The starting design is a 72-residue helical minibinder that rests its second and fourth helices against an XRE-family transcriptional regulator from Anaerococcus.

Target sequence, possibly one domain of the protein: MTTIIVKRKEDLLRLVNNLSSLRKEKGMNQTELGEKVGVSRQTISLIERGDYNPSIVVALSLARVFEVKVEDIFILEEINE

Starting binder: GPEEIFEKYANSDFDTLFDVFLKFYDDGDADMAERTANLMIERFGTNKGLYAEVYQIKRMVIERKRREQAAQ

The predicted pose of the binder on its target:
């Protein structure tokens, strides 16, 4: 069975973030931030690395913790070939 | 080397093994990253509080291997 790879719109976009910088500016470690938004330290680590895109609830919760807009933390970028 | 690191930490808690996994992943050692992820699934896969983290680690290994195959 042959898999045909078709480019989709989501393959052209990635999510980048400055979460680590915001967290450190507030003097929090990953465990403390995770507790405030209801996820593990490991989940915060993966988000900061760009290896996991958070749910909208977590993204909004993060924005609330830092008193900023979601777009101040998370930015969509186009992927160039 | 990598096998000695793996053996040294194989019985460690989830928090330590997570960091070992990330070391292998960031070093580009896909085989040892996958081995570590599979060990974590074996030891912690029934822990309801860790299901999401274990799943994401496995996804990271699969996606890395796909990118490496596509680059050849």
């Amino acid at each position: 069975m042959t898999t045909i790879i078709v480019k989709r719109k989501e393959d052209l976009l990635r999510l980048v973030n400055n979460l680590s910088s915001l967290r450190k500016e507030k003097g929090m470690n990953q465990t403390e931030l995770g507790e405030k938004v209801g996820v593990s330290r490991q989940t915060i680590s993966l988000i900061e690395r760009g290896d996991y895109n958070p749910s909208i609830v977590v993204a909004l919760s993060l924005a609330r913790v830092f008193e900023v807009k979601v777009e101040d933390i998370f930015i969509l970028e186009e992927i160039n070939e | 080397g990598p096998e000695e690191i793996f053996e040294k930490y194989a019985n460690s808690d989830f928090d330590t093994l997570f960091d070992v996994f990330l070391k292998f992943y960031d070093d580009g050692d896909a085989d040892m990253a996958e081995r570590t992820a599979n060990l974590m699934i074996e030891r912690f896969g029934t822990n309801k509080g860790l299901y999401a983290e274990v799943y994401q680690i496995k996804r990271m290994v699969i996606e890395r291997k796909r990118r490496e195959q596509a680059a050849q």

Along helix 2, binder D15 and D19 form salt bridges with target R41, and D26 forms one with target R49. Binder F14, F18 and L22 together cover target Q42, S45, L46 and R49. On helix 4, binder E53 hydrogen-bonds to target S40 and T43, while Q56, R59 and M60 meet a target patch made of L46, D51 and Y52.

All structures and outcomes here are model predictions, untested by experiment. Each round mutates the parent, the best design so far, and mutated positions always belong to the binder.

## Round 1

The mutations are D to N at position 15, F to G at 18, D to H at 19 and L to R at 22. Both aspartates pair with target R41, F18 covers target Q42, S45 and L46, and L22 leans on target R49. The variant comes out far behind in the prediction, with no reliable pose. Losing the acids and the ring while placing an arginine beside the target's own probably undermines helix 2's fit.

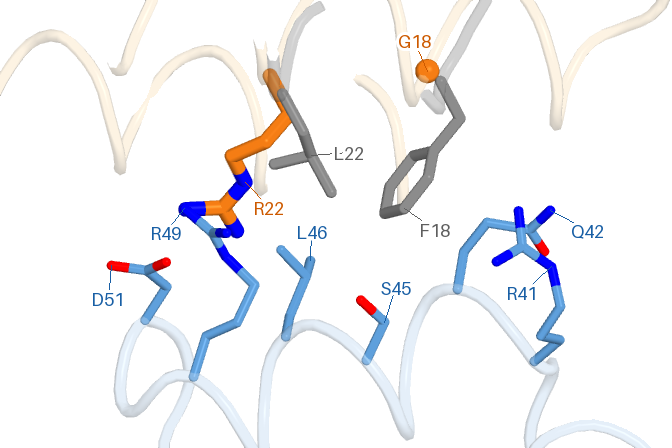
F to G at 18 and L to R at 22 on the parent's pose, with old side chains gray, new ones orange and target R41, Q42, S45, L46, R49 and D51 blue. The close-ups each come from a single predicted structure, whose polar contacts are dashed; some don't hold up in repeat predictions, and the text doesn't count them.

## Round 2

F to L at position 14 comes with I to L at 41. F14 lies against target Q42, whereas binder I41 has no lasting contact. Predicted affinity is higher, and this becomes the parent. L14 makes no steady contact, but the binder shifts: D19 and a backbone interaction at D15 add hydrogen bonds to target Q42, F18 trades target S45 and L46 for S40, and L22 leaves target R49. The new seating may explain the gain, though neither mutation can be credited alone.

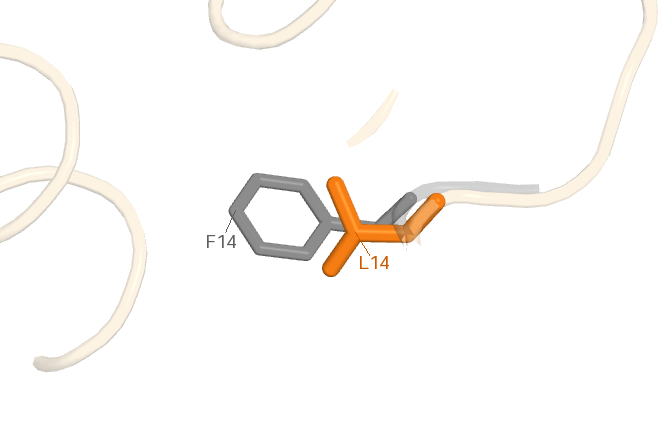
F to L at 14, with the old binder overlaid on the new pose.

## Round 3

L to A at position 50 and V to A at 54 shorten helix 4 residues that have no steady hold on the target. The variant falls behind in the prediction. The alanines add no contact, and helix 2 slips back toward its starting arrangement, with F18 on target S45 and L46, L22 on target R49 and the recently gained hydrogen bonds gone. The effect is presumably indirect.

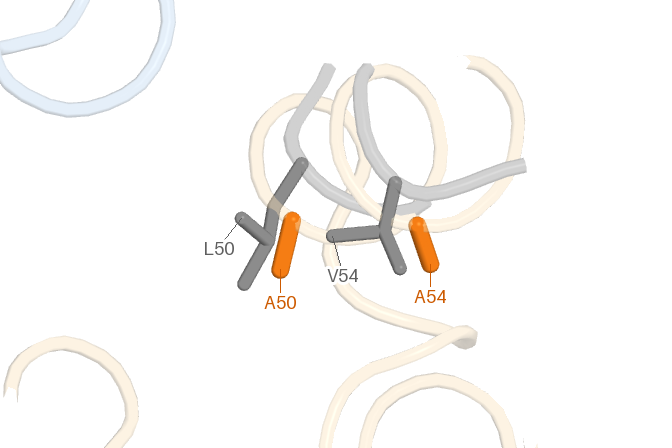
L to A at 50 and V to A at 54, with the old binder overlaid on the new pose.

## Round 4

This round combines G to S at position 1, F to Y at 21, E to R at 42 and Q to H at 56. Of these, only F21, grazing target L46, and Q56, against target Y52, reach the interface. Predicted affinity is much lower. No dependable pose emerges, so contacts cannot identify the cause.

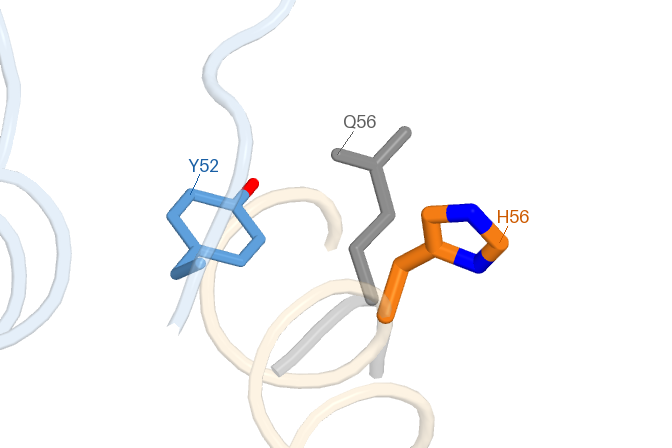
Q to H at 56 on the parent's pose, beside target Y52.

## Round 5

G to P at position 49 joins L to A at 50, neither site being in steady contact with the target. The prediction puts the pair behind the parent. The new residues also stay clear, while helix 2 reverts as in round 3. A change at the beginning of helix 4 may alter how the whole binder sits.

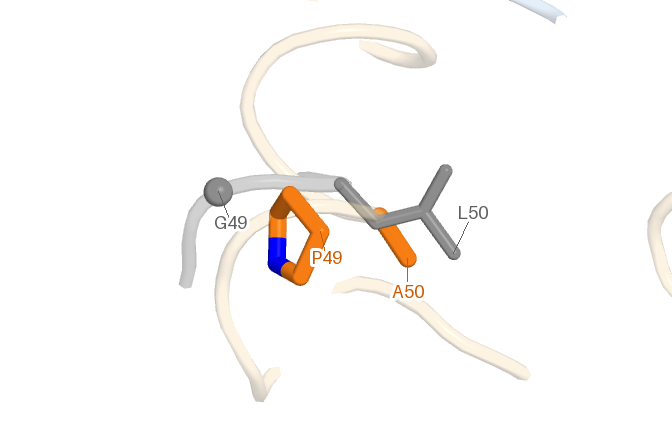
G to P at 49 and L to A at 50, with the old binder overlaid on the new pose.

## Round 6

The mutations are L to A at position 22, Y to M at 25, E to H at 53 and R to K at 64. In the parent, L22 touches target Q42 and L46, Y25 and R64 both engage target D51, and E53 hydrogen-bonds to target S40 and T43. The variant lands far behind in the prediction and has no convincing pose. Disturbing so many polar partnerships together is a plausible cause.

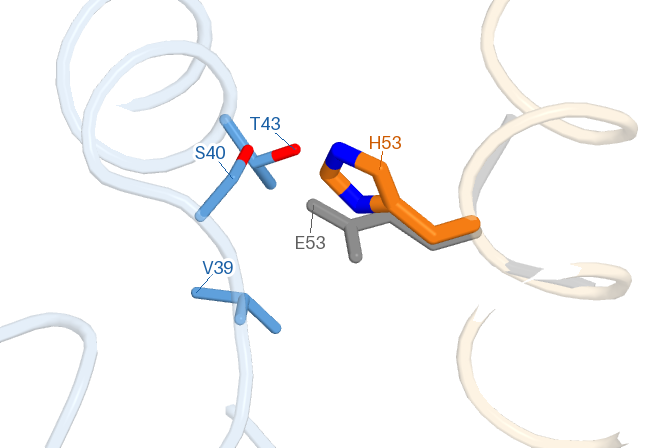
E to H at 53 on the parent's pose, with target V39, S40 and T43.

## Round 7

F to M at position 18 and F to L at 21 accompany Y to R at 25 and R to P at 64. F18 rests on target S40 and Q42, F21 and Y25 meet target L46, and Y25 and R64 bond to target D51. Predicted affinity is far lower, and the placement is uncertain. Helix 2 loses aromatic surface and proline may distort helix 4, either of which could be costly.

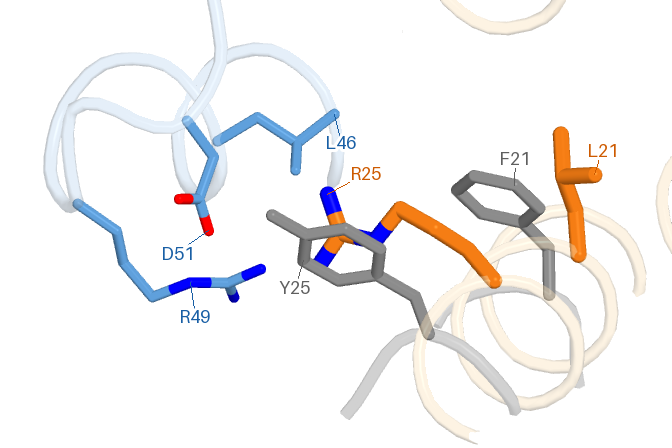
Y to R at 25 and F to L at 21, with target L46, R49 and D51.

## Round 8

A to L at position 30 is paired with L to A at 50, both at sites without steady target contact. This variant comes out behind in the prediction. Binder I57 loses target L46, E53 gains packing on target S40, and R66 pairs with target D11 while nearing the like-charged target R8. These mixed changes offer no clear explanation.

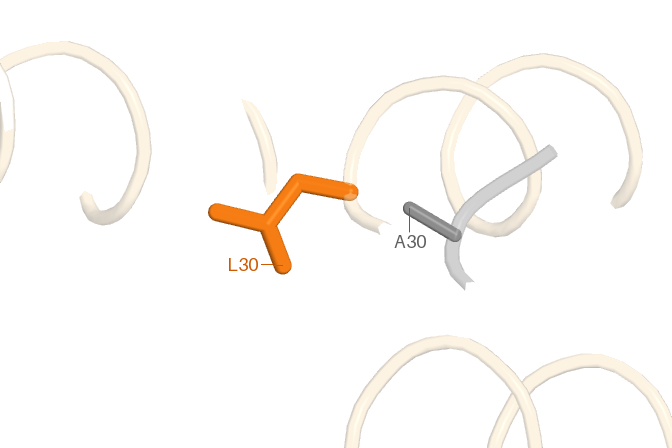
A to L at 30, with no target residue near enough to draw.

## Round 9

A to F at position 52 and V to A at 54 alter helix 4 residues that lack a regular target partner. Predicted affinity is lower. Neither replacement finds a partner, and helix 2 reverts as in round 3, perhaps because the binder's helices pack together differently.

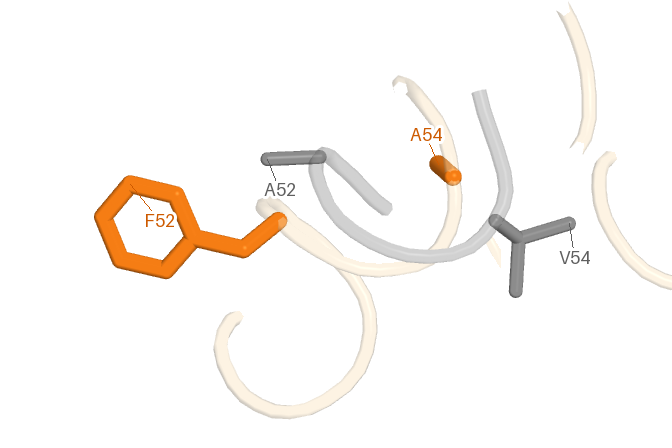
A to F at 52 and V to A at 54, with the old binder overlaid on the new pose.

## Round 10

The mutations are D to S at position 19 and R to K at 59. D19 bridges to target R41 and hydrogen-bonds to target Q42, while R59 has no steady contact in this parent. The prediction places the variant far behind. S19 keeps neither interaction, and the pose shifts. Loss of the acid is the likelier cause, although it is not tested alone.

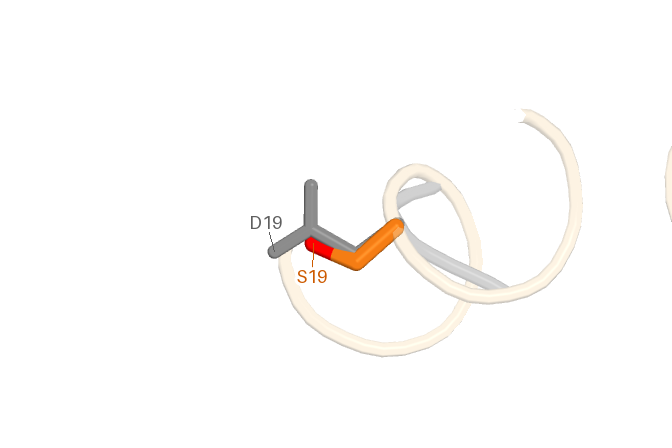
D to S at 19, with the old binder overlaid on the new pose.

## Round 11

Y to F at position 25 comes with L to A at 50, V to A at 54 and K to M at 58. Only Y25 holds the target steadily, lying against L46 and D51 and hydrogen-bonding to the latter. The combination comes out ahead in the prediction and becomes the parent.

F25 still rests on target D51, A54 grazes target S40, Q42 and T43, and M58 brushes target L46. F18 and L22 regain their starting contacts, and D15 loses its hydrogen bonds to target Q42. Since the same alanines fall behind in round 3, F25, M58 or both probably make the difference. The helix 2 shift appears in both rounds, so it cannot by itself explain either result.

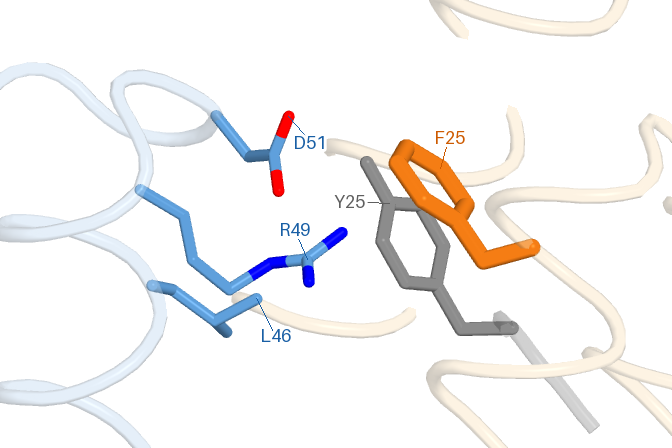
Y to F at 25, with target L46, R49 and D51.

## Round 12

F to R at position 25 and A to Q at 54 replace the ring on target D51 and the methyl group near target S40, Q42 and T43. Predicted affinity is much lower, with no trustworthy pose. Although arginine might seem suited to an aspartate, this site may prefer a flat ring, or glutamine may crowd the interface.

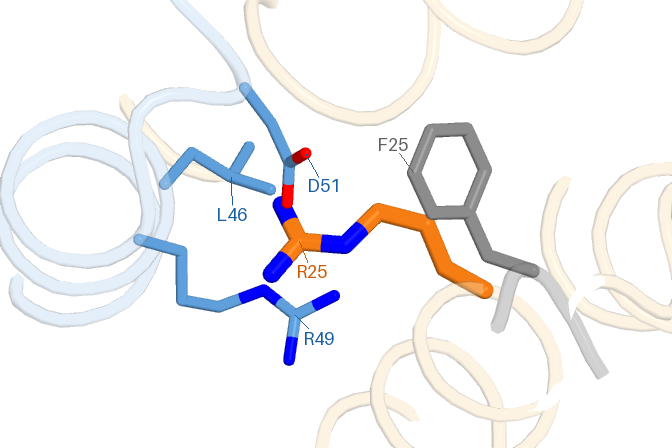
F to R at 25 on the parent's pose, with target L46, R49 and D51.

## Round 13

D to L at position 15 is combined with F to Y at 21. D15 pairs with target R41, and F21 just reaches target L46. The variant trails far behind in the prediction and cannot be placed reliably. Leucine cannot form the salt bridge, and the added hydroxyl may sit poorly near a nonpolar side chain.

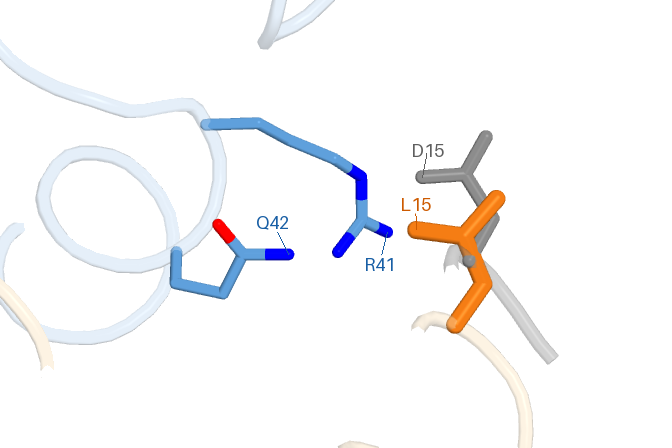
D to L at 15, with target R41 and Q42.

## Round 14

L to W at position 22 and M to D at 58 change residues that lean on target R49 and skim target L46, respectively. Predicted affinity is far lower, and no clear pose results. Tryptophan may be too bulky, and aspartate may bring an unpaired charge to a hydrophobic spot.

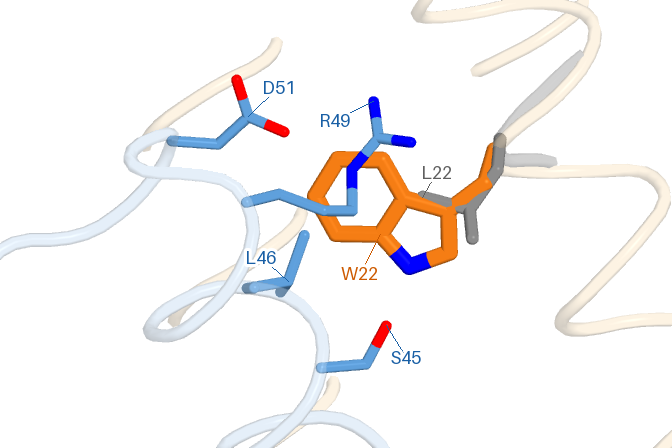
L to W at 22 on the parent's pose, with target S45, L46, R49 and D51.

## Round 15

N to Q at position 47 and G to P at 49 lie where helix 3 gives way to helix 4, without steady target contact. Predicted affinity is higher, and both are carried into the new parent. Neither engages the target, but L14 and D15 now contact target Q42, A50 settles on target S40, and D26 is no longer close to the like-charged target D51. Proline often suits a helix's first turn and may steady this one, though round 5 shows that it does not guarantee a gain.

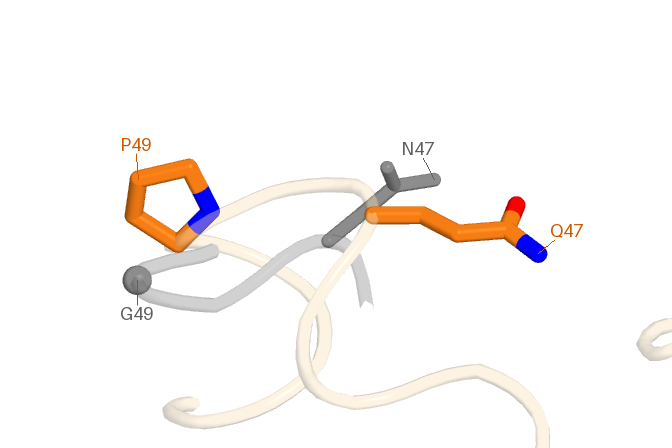
N to Q at 47 and G to P at 49, with no target residue near enough to draw.

## Round 16

L to Y at position 14 and D to E at 26 enlarge residues that meet target Q42 and R49, respectively. The variant comes out far behind in the prediction. Both keep their partners, salt bridge included, while binder Y51 leaves target S40 and M60 gains target Y52. These modest changes do not explain so large a drop.

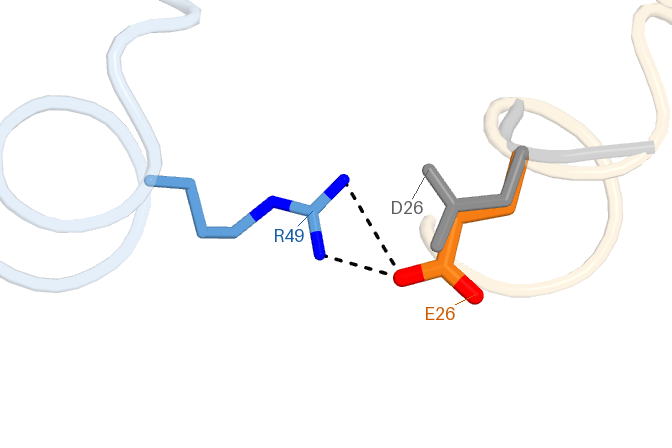
D to E at 26, with target R49.

## Round 17

F to L at position 21 accompanies L to W at 22. F21 lightly touches target L46, and L22 lies along target R49. Predicted affinity is much lower, and the pose is unresolved. The tryptophan shared with round 14 suggests limited room at 22, but the leucine at 21 is also suspect after round 7.

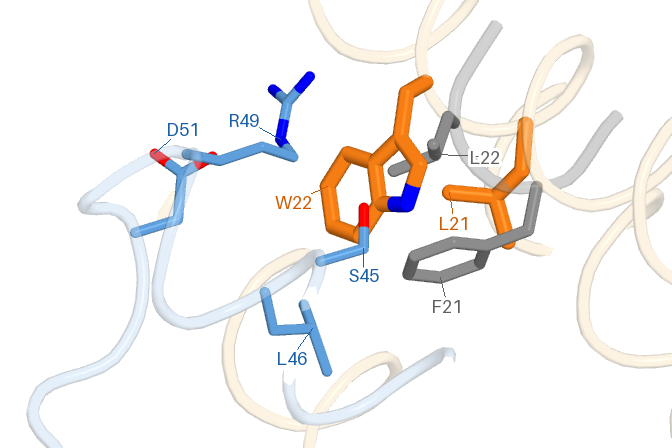
L to W at 22 and F to L at 21, with target S45, L46, R49 and D51.

## Round 18

The mutations are F to E at position 18 and V to H at 61. F18 covers target Q42, S45 and L46, and V61 sits against target D51 and Y52. In the prediction the variant falls far behind, without a credible pose. Polar replacements probably spoil the packing on both contacting helices.

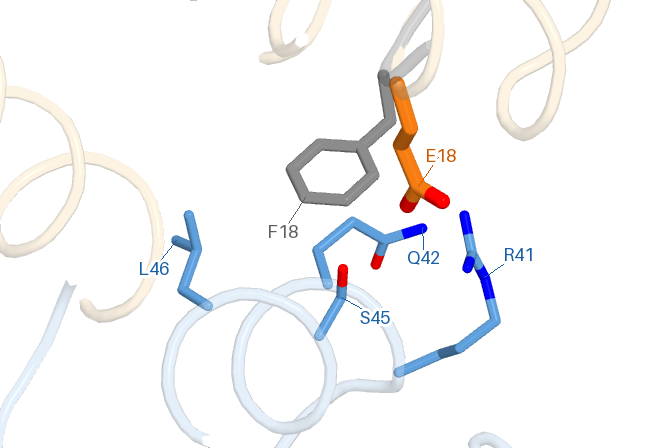
F to E at 18 on the parent's pose, with target R41, Q42, S45 and L46.

## Round 19

L to A at position 14 is paired with R to K at 59. L14 rests on target Q42, while R59 has no steady partner. Predicted affinity is lower, so the parent stays. A14 scarcely reaches target Q42, and binder Y51 loses target S40, suggesting looser packing at this end.

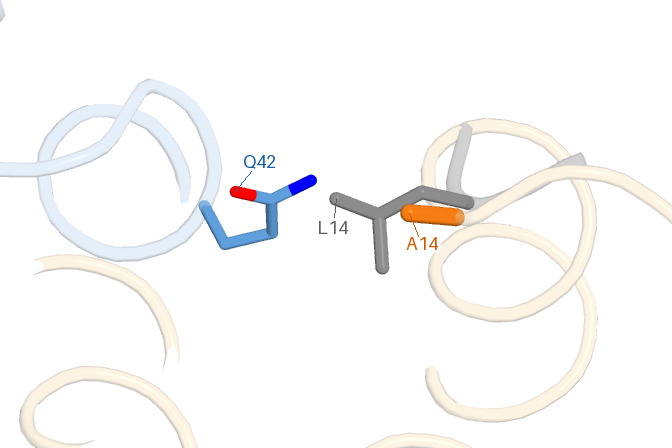
L to A at 14, with target Q42.

## The final design

The best design is the one from round 15, which comes out far ahead of the start in the prediction. It carries L14 and L41 from round 2, then F25, A50, A54 and M58 from round 11, and lastly Q47 and P49.

Final binder: GPEEIFEKYANSDLDTLFDVFLKFFDDGDADMAERTANLMLERFGTQKPAYAEAYQIMRMVIERKRREQAAQ

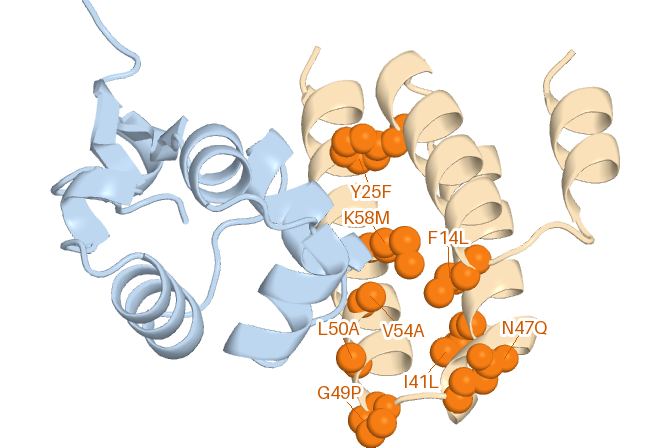
The final complex, with the target pale blue, the binder pale orange and side chains that differ from the start as orange spheres.

The predictions favor a nonpolar strip on helix 2 flanked by acids. Binder D15 and D26 pair with target R41 and R49, an aromatic ring at 18 covers target Q42, S45 and L46, and another at 25 rests on target D51. Leucines at 14 and 22 fit against target Q42 and R49. D19 also seems worth keeping, although it is not among the final design's main contacts.

On helix 4, they favor small residues at 50 and 54 near target S40, in company with F25 and M58. Binder Y51 also meets target S40, and the branched nonpolar I57 and V61 cover target T43, D51 and Y52.

The predictions disfavor variants that remove the acids facing target R41, give up the rings at 18 or 25, replace F21, put tryptophan or arginine at 22, or bring polar side chains to 54 or 61 or an acid to 58. Because every round changes several residues, these preferences are inferred from combinations, and a mutation that fares poorly in one setting can belong to a better design in another.